# A helical minibinder against a zeta toxin domain protein, edit by edit

The starting design was a 68-residue helical minibinder, modelled against a patch of strands and loops on a bacterial zeta toxin domain-containing protein.

Target sequence: MDKKIIIIAGPNGAGKTSFARSFLPKEAQCLRFINADLIAAGLSPFAPEVAAIKAGRVMLEEIAACVRREESFAFETTLSGQGYLMHIQQWRAQGYLVSLYFLALPNVEAAIARVAERVRQGGHNIPEPVIRRRFIAGLRNFEQHYKAEVDAWAKYDNTGDTPVLLEWGENL

Starting binder: QEKFTPIDFVEAIRRLKKIVKREAGSRRGRRIARAIKRFIKEYRRLKKAGDEAGLNRLYNEALAVLAQ

This is the structural model for those sequences.
Amino acid sequence: MDKKIIIIAGPNGAGKTSFARSFLPKEAQCLRFINADLIAAGLSPFAPEVAAIKAGRVMLEEIAACVRREESFAFETTLSGQGYLMHIQQWRAQGYLVSLYFLALPNVEAAIARVAERVRQGGHNIPEPVIRRRFIAGLRNFEQHYKAEVDAWAKYDNTGDTPVLLEWGENL
Amino acid sequence: QEKFTPIDFVEAIRRLKKIVKREAGSRRGRRIARAIKRFIKEYRRLKKAGDEAGLNRLYNEALAVLAQ
């Protein structure tokens, strides 16, 4: 039985949730999709800083529970930290196929503009310095670390309405 | 006919490798092992050439072997 983990990565505003819902193959869209922002919105819309920390812990607990049950799942991340590197190694050793979709934007200004538009539509705000830090760190971590650790990866330009495949690779 | 995606192709190859490992020493396992070597060689050539139609055909060949 083939179990898999799908990582949807990219800067804030890259469209990770929309990509997961609309672009992935239909069978992958049926996977449990773990998203810390959605968890935070459900926990405490009036205390987002407290909800954000708790949502991160809940996300990691849900991932761990899925892994203990040997279930397939997907999750979102900016990859701004390197904390998933060890997890990916452990998941692959446990027999998971780990796949990574990285959604790129042309520059950090595009990410800032998209978050601002999301806020105007009622979404959660992220301070501009945080967006900048995560954009830079996430791209660097993807290029320099995560590409080598997953079974397969694909980088998409998600500037327009339809994702455009830029580059891909594998560690067969 | 399924459209090639890089990740789905790698998944197909991994699934074929699992069959070969499970059926080590069998005629089917040896046939599939040879097919995997050909698929990976062709994949690299077609990827370098940017041959999308070729990649689509190759992916569907891999799916057909999985279905056997």

Helix 1 made most of the contacts. Its Ile7 lay against target Ser99, Tyr101, Ala152 and Trp153, with binder Val10 a turn along, while its charged residues faced target Asp2, Lys4 and the backbone near Gly95. From helix 2, binder Tyr43 and Lys47 reached the target strand carrying Trp168 and Glu170.

All structures and binding outcomes here were computed, and none was measured experimentally. Each step edited the incumbent, meaning the best design so far, and was compared with it.

## The Trp168 strand and the Asp2 edge

Step 1 was Y43H. The short version: likely worse binding. On helix 2, binder Tyr43 had hydrogen-bonded to target Trp168 and Glu170 and rested against the glutamate. Histidine kept the bond to Glu170 but only leaned on Trp168, and binder Ile7 lost contact with target Trp153. The shorter side chain may have spanned this gap less well.

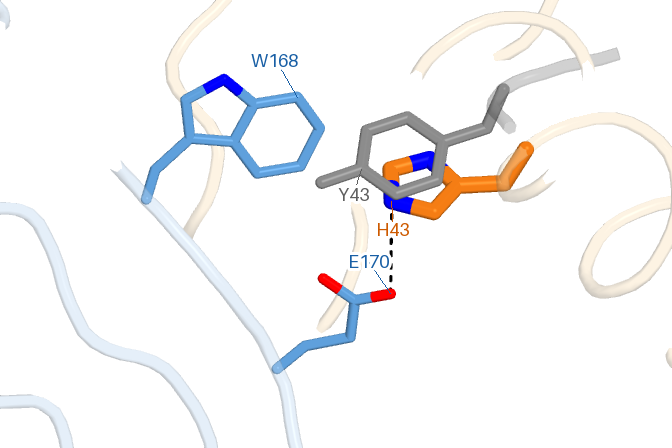
Y43H beside target Trp168 and Glu170, with the old side chain in gray, the new one in orange and target residues in blue. Dashes in these pictures mark polar contacts in a single prediction; some don't hold up in repeat predictions, and the text doesn't count them.

For the R14H/R15E/K47R variant in step 2, the interface was predicted to bind worse. On binder helix 1, His14 still met target Leu97 but lacked arginine's hydrogen bonds to the Gly95 and Tyr96 backbone. Binder Glu15 put a negative charge beside target Asp2, where there had been a salt bridge. Binder Arg47 preserved lysine's contacts with target Trp168, although nearby Tyr43 lost its bond to target Glu170. The helix 1 changes looked costly, but the blame could not be divided.

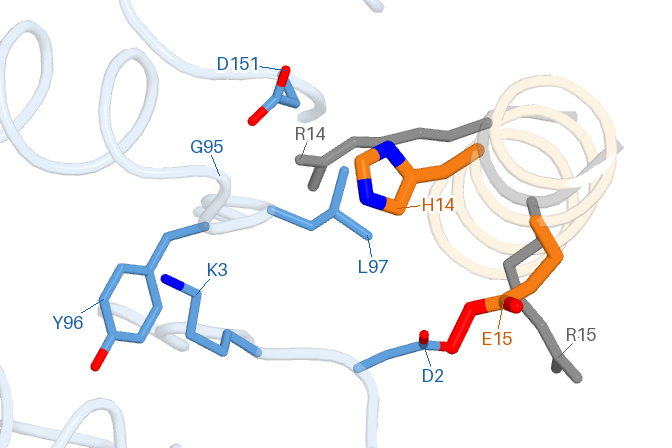
R14H and R15E near target Asp2, Gly95, Tyr96 and Leu97.

Once R15Q was introduced in step 3, the predicted interaction stayed about the same. Glutamine gave up the salt bridge to target Asp2 and only brushed that residue and Met1. Binder Arg14 also lost its bond to the target Tyr96 backbone. The bridge from position 15 apparently contributed little, as is common where water competes for charged groups.

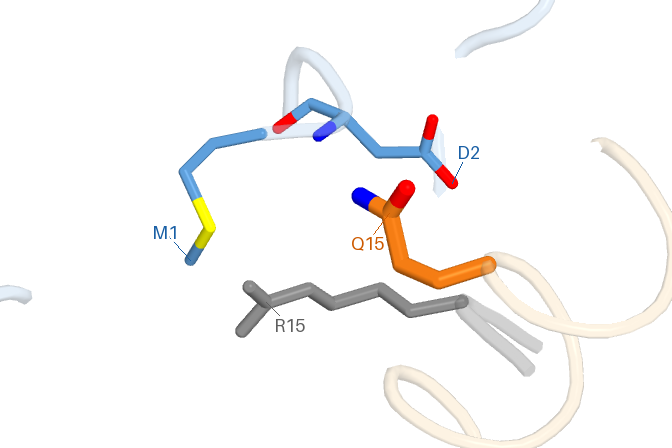
R15Q beside target Met1 and Asp2.

Step 4 was K47N, and the verdict was likely much worse binding. Binder Lys47 had lain against target Trp168 and hydrogen-bonded to its backbone. With asparagine, the binder could not be placed reliably, leaving no new contacts to inspect. Lysine offers a long hydrocarbon stem with a donor at its tip, and asparagine was plausibly too short to do both jobs.

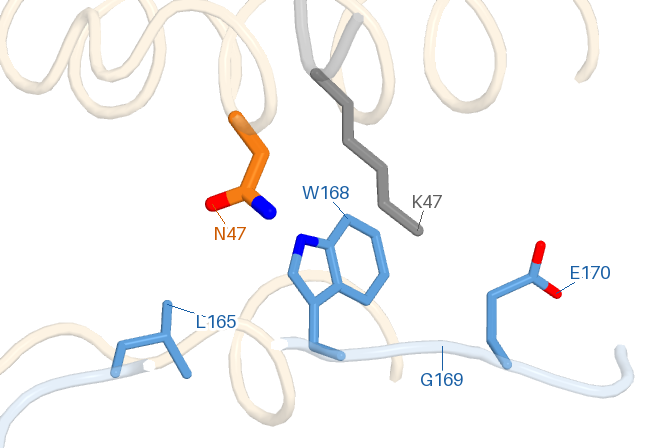
K47N with target Leu165, Trp168, Gly169 and Glu170.

## Along helix 1

For E11D/K17H/L55F in step 5, the modelled interface bound worse. Binder Asp11 retained glutamate's salt bridge to target Lys4 and its contact with Leu97, and was no longer close to the target's acidic Asp2 and Glu27. Binder His17 lost a faint contact with target Leu172, while Phe55 on helix 3 gained packing against target Trp168. These changes looked harmless or helpful, so the contacts did not explain the decline.

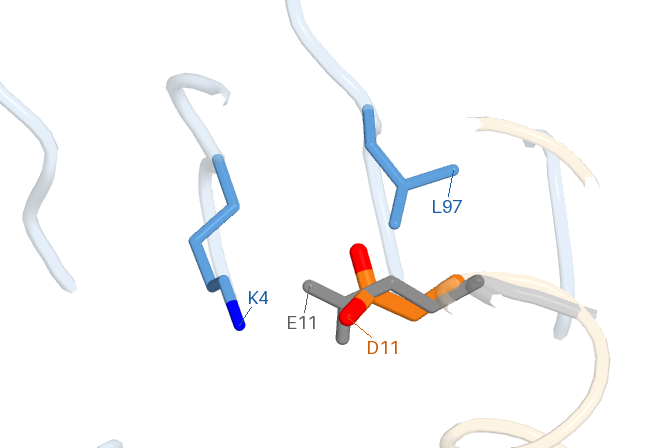
E11D beside target Lys4 and Leu97.

Once E11K/I13Y/K18G went in at step 6, the predicted interaction weakened. Binder Lys11 faced target Lys4 with a like charge, and Gly18 gave up a salt bridge to target Asp2. Glycine also tends to destabilize helices. Binder Tyr13 packed against target Leu172, which isoleucine had only grazed, but any benefit seemed outweighed by the accompanying edits.

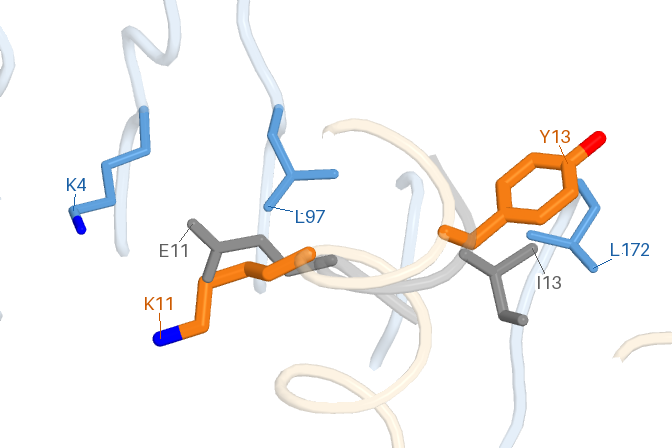
E11K and I13Y with target Lys4, Leu97 and Leu172.

Step 7 combined I7K/D8E/Y43N. In short: likely far worse binding, with no dependable bound arrangement. Binder Lys7 brought a charge to the position that had packed against target Tyr101 and Ala152, and Asn43 probably lacked tyrosine's reach toward target Glu170. Binder Asp8 had only skimmed target Pro25, making its replacement the least obvious suspect, though none of these edits was tested alone.

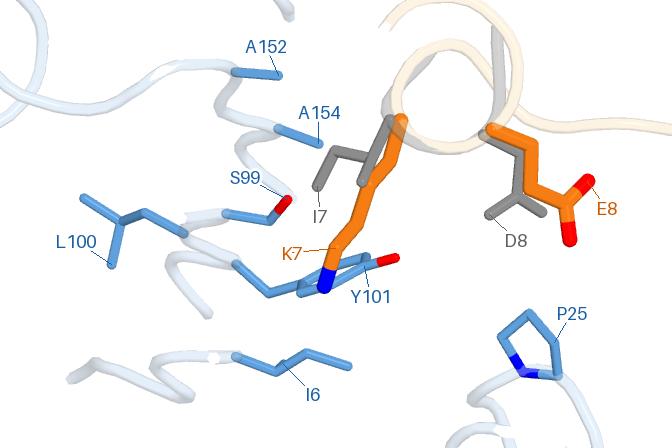
I7K and D8E laid onto the incumbent's pose, near target Pro25, Ser99, Tyr101 and Ala152.

For R14Q/K18Y/K47N in step 8, binding was computed to be far worse, and the binder's placement was again uncertain. The edits removed the side chains that had bonded to the target's Gly95 and Tyr96 backbone, its Asp2 and its Trp168 backbone. K47N alone had already caused a large drop, so this said little about the other two edits.

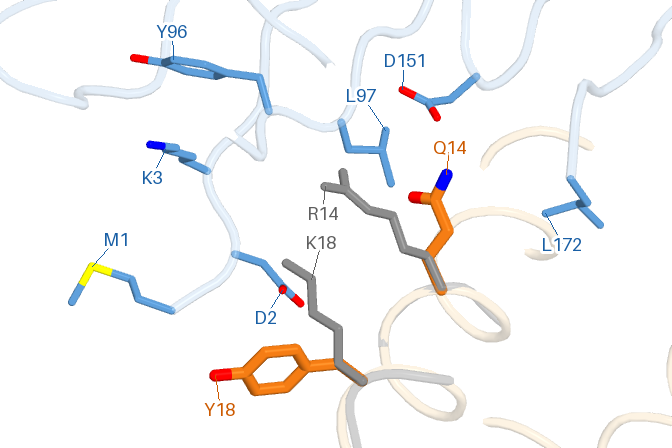
R14Q and K18Y laid onto the incumbent's pose, near target Asp2, Tyr96, Leu97 and Asp151.

Once K17V was introduced in step 9, the predicted interaction weakened sharply and no trustworthy pose emerged. Binder Lys17 had hardly reached target Leu172, so lost contacts could not account for it. Valine's branched side chain is a poor helix former and might have disturbed helix 1 at this spot, but that was only an inference. The starting design remained the incumbent.

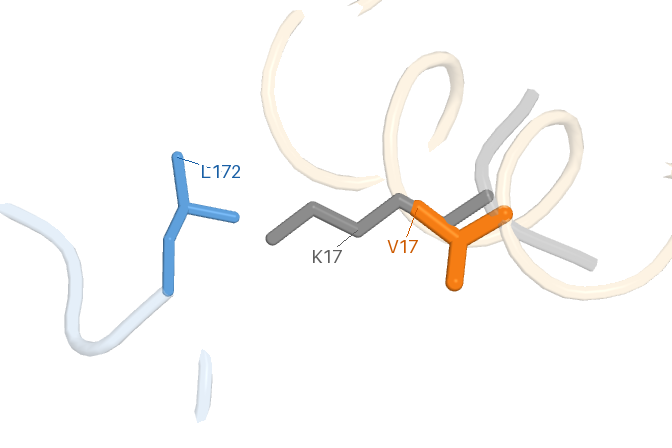
K17V beside target Leu172.

## The strand face from Leu97 to Ala154

Step 10 was I7F/K17R/E52M. The short version: likely better binding. Binder Phe7 kept isoleucine's contacts with target Ser99, Tyr101, Ala152 and Trp153 and extended to Ala154. On helix 3, Met52 settled against target Trp168, whereas glutamate had made no lasting contact. Binder Arg17 remained at the fringe of target Leu172, and binder Glu11 was no longer near target Glu27. Broader nonpolar coverage was a reasonable explanation, though no single edit could take the credit. All three were carried forward.

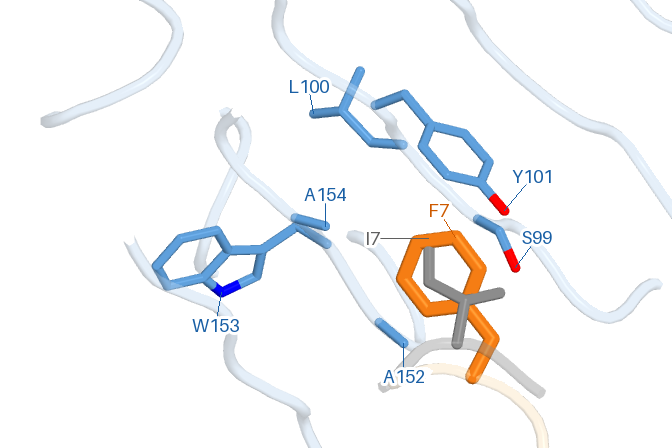
I7F against target Ser99, Tyr101, Ala152, Trp153 and Ala154.

For the R14F variant in step 11, the interface was predicted to bind better. In the incumbent, binder Arg14 had bonded to the target Gly95 and Tyr96 backbone, touched Gly95 and Leu97, and formed a salt bridge with Asp151. Phenylalanine surrendered those polar bonds and packed against target Asp2, Gly95, Tyr96 and Leu97. Binder Phe9 and Ile13 also gained packing on target Leu172.

Polar bonds must repay the cost of stripping water from their partners, so a rigid, nonpolar ring may have covered this patch more cheaply. Phe14 joined the incumbent.

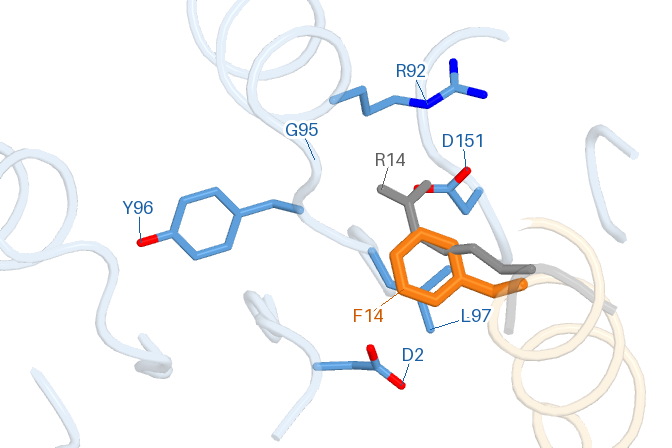
R14F among target Asp2, Gly95, Tyr96, Leu97 and Asp151.

With R15K in place at step 12, the modelled interaction persisted essentially unaltered. Binder Lys15 rested against target Asp2 without arginine's salt bridge. Like the earlier glutamine, it suggested that this particular bridge was dispensable. The incumbent kept Arg15.

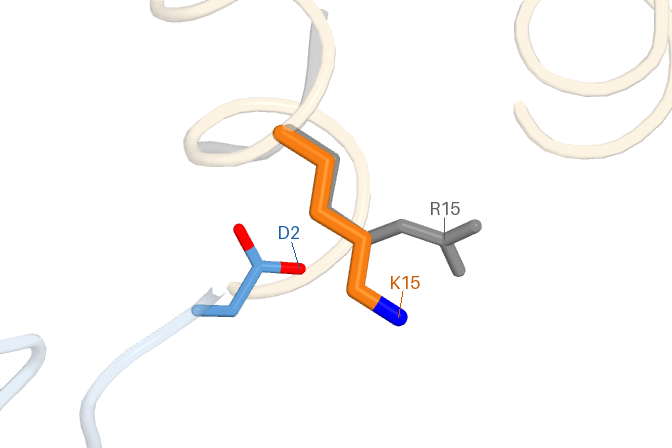
R15K beside target Asp2.

## Around Glu170 and Leu172

Step 13 was Y43R, and the answer was likely no real change. Binder Arg43 exchanged tyrosine's hydrogen bonds and its contact with target Leu172 for a salt bridge to Glu170, while lying along that residue and Trp168. Binder Lys47 lost its own bridge to target Glu170, and binder Pro6 and Val10 shed some packing, while Leu55 gained contact with target Trp168. Gains and losses seemed to cancel, suggesting that another long, polar side chain could serve here. Tyr43 stayed.

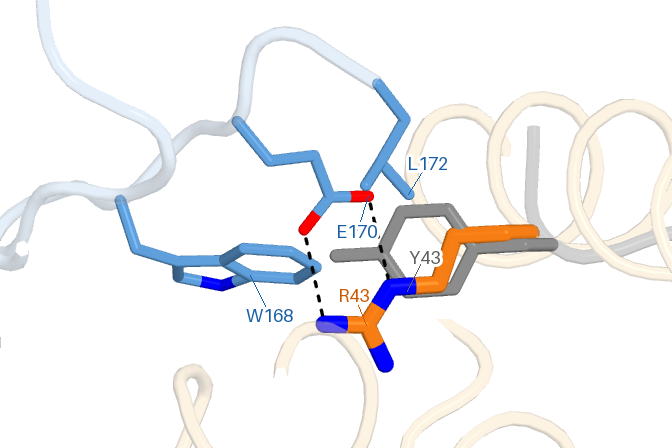
Y43R with target Trp168, Glu170 and Leu172.

For V10I/I13Q/Y43F in step 14, predicted binding was far worse. Binder Ile10 lost valine's contact with target Asp151, and Gln13 set a polar group against target Leu172. Binder Phe43 still packed on target Trp168 and Glu170 but had no hydroxyl to bond with them. The salt bridge to target Glu170 passed from binder Lys47 to Arg44, and binder Pro6 and Phe9 lost contacts. Crowding at position 10, polarity at 13 or the missing hydroxyl could each have contributed, and none of the edits was kept.

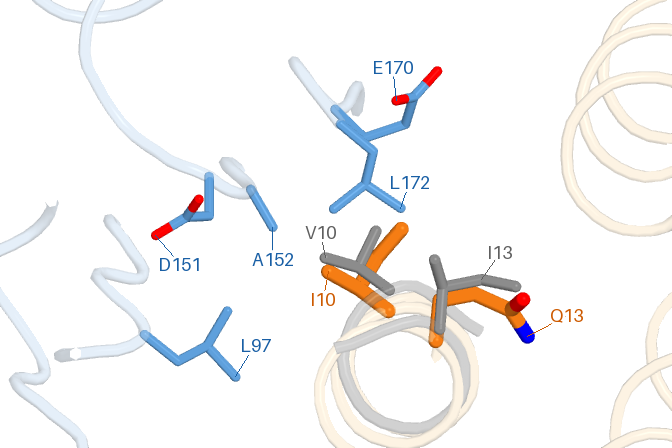
V10I and I13Q near target Asp151, Ala152, Glu170 and Leu172.

Once F9V was introduced in step 15, the computed interaction weakened greatly. Binder Phe9 had reached target Leu172, whereas valine made no consistent contact. The losses spread, with binder Pro6, Val10 and Ile40 parting from target Ala154, Asp151 and Leu172, respectively. That pattern suggested the ring helped hold the binder's helices in position, beyond any contact of its own. Phe9 was retained.

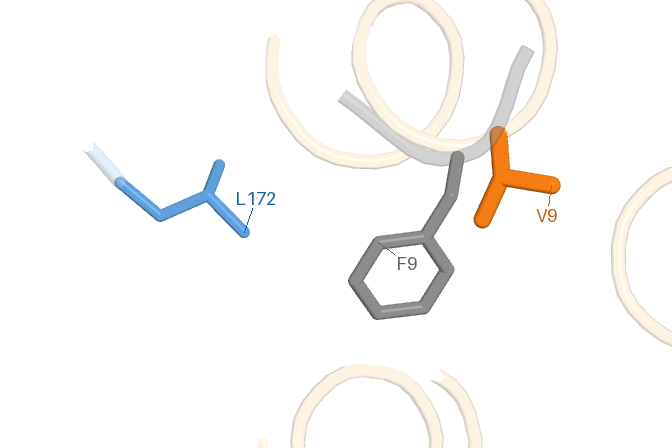
F9V beside target Leu172.

## Between Ala152 and Trp168

Step 16 was P6V. In brief: likely better binding. Near the start of helix 1, binder Pro6 had touched target Ala154 and Trp168. Valine kept Trp168 and met Ala152 instead, and binder Phe7 extended to target Leu100. A small branched side chain, free of proline's backbone restriction, may have seated this end of the helix better. Binder Phe9 lost its packing on target Leu172, supporting the idea that this contact was not its main contribution. Val6 was carried forward.

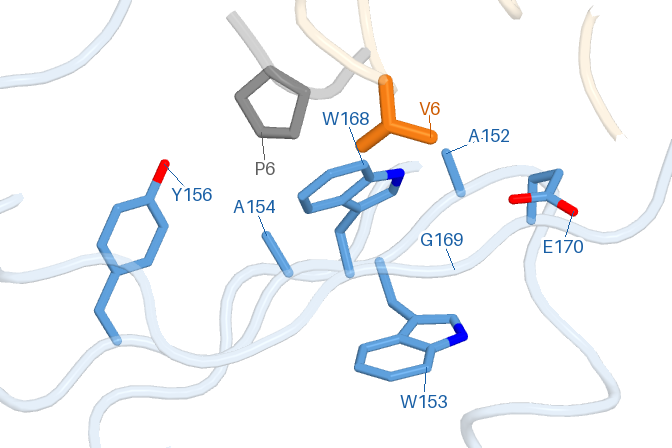
P6V among target Ala152, Ala154 and Trp168.

For the L55F variant in step 17, the interface was expected to bind worse. On helix 3, Leu55 had only grazed target Trp168. Phenylalanine packed against it, but binder Phe4 lost its own contact with that tryptophan. The new ring may have displaced a useful neighbor at an already crowded site. The edit had also been part of the unfavorable combination in step 5. Leu55 stayed.

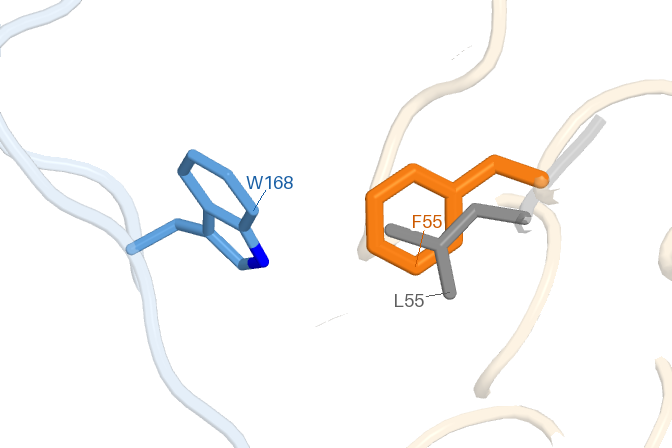
L55F beside target Trp168.

Once F7V/E11Q/R17E went in at step 18, the predicted interaction became much weaker. Binder Val7 reached only target Ser99 and Tyr101, losing Leu100 and the stretch from Ala152 to Ala154. Binder Gln11 traded the salt bridge with target Lys4 for a hydrogen bond to Asp2. Binder Glu17 made no stable contact, and Ile13 and Tyr43 both came away from target Leu172. The shrunken footprint at position 7 was a plausible cause, but it was not isolated, and the incumbent stood.

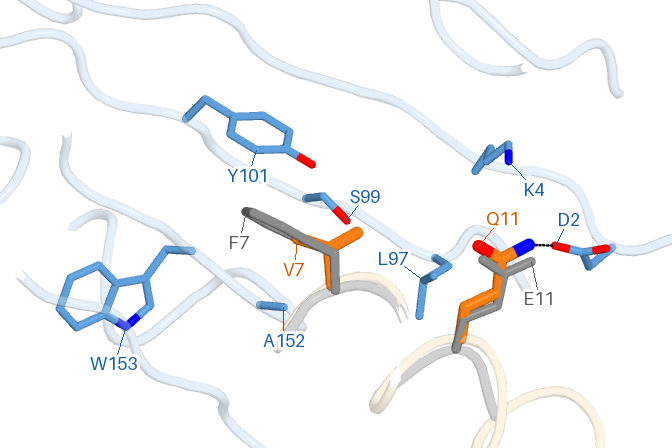
F7V and E11Q with target Asp2, Lys4, Leu97, Ser99, Tyr101 and Ala152.

## The whole interface

The best design overall came from step 16 and carried P6V/I7F/R14F/K17R/E52M. It was predicted to bind far better than the start, with a confidently modelled interface.

Final binder: QEKFTVFDFVEAIFRLRKIVKREAGSRRGRRIARAIKRFIKEYRRLKKAGDMAGLNRLYNEALAVLAQ

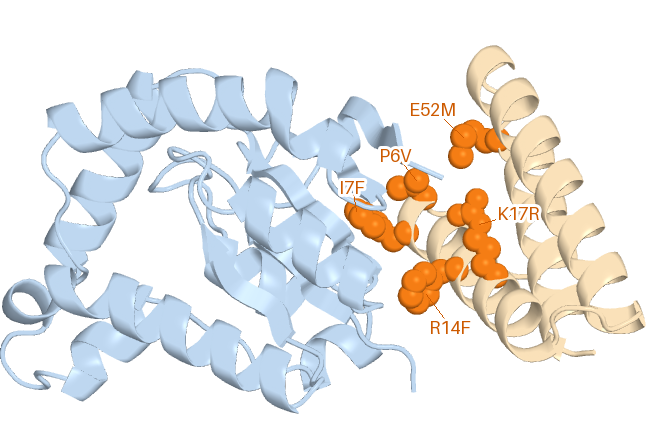
The final complex, with the target in pale blue, the binder in pale orange and side chains that differ from the start as orange spheres.

The predictions favored a nonpolar face on binder helix 1. That meant valines at 6 and 10 near target Ala152, a broad ring at 7 spanning the target's Tyr101 and Trp153 strands, and another at 14 against target Tyr96 and Leu97. Around that core, binder Phe4 and Met52 met target Trp168, while binder Ile13 and Ile40 covered target Leu172. The support for Val6 and Phe14 came from single edits, whereas Phe7 and Met52 arrived in a group.

On helix 2, the predictions favored long side chains that could both pack and make polar bonds: tyrosine or arginine at 43 for target Glu170, and lysine at 47 for the target Trp168 backbone. An acid at binder position 11 complemented target Lys4, though it was never tested alone, and position 15 tolerated glutamine or lysine. The binder edits to avoid, on this computed evidence, were those that shortened residue 43 or 47, put valine at 9 or 17, or pushed another ring toward target Trp168 from position 55.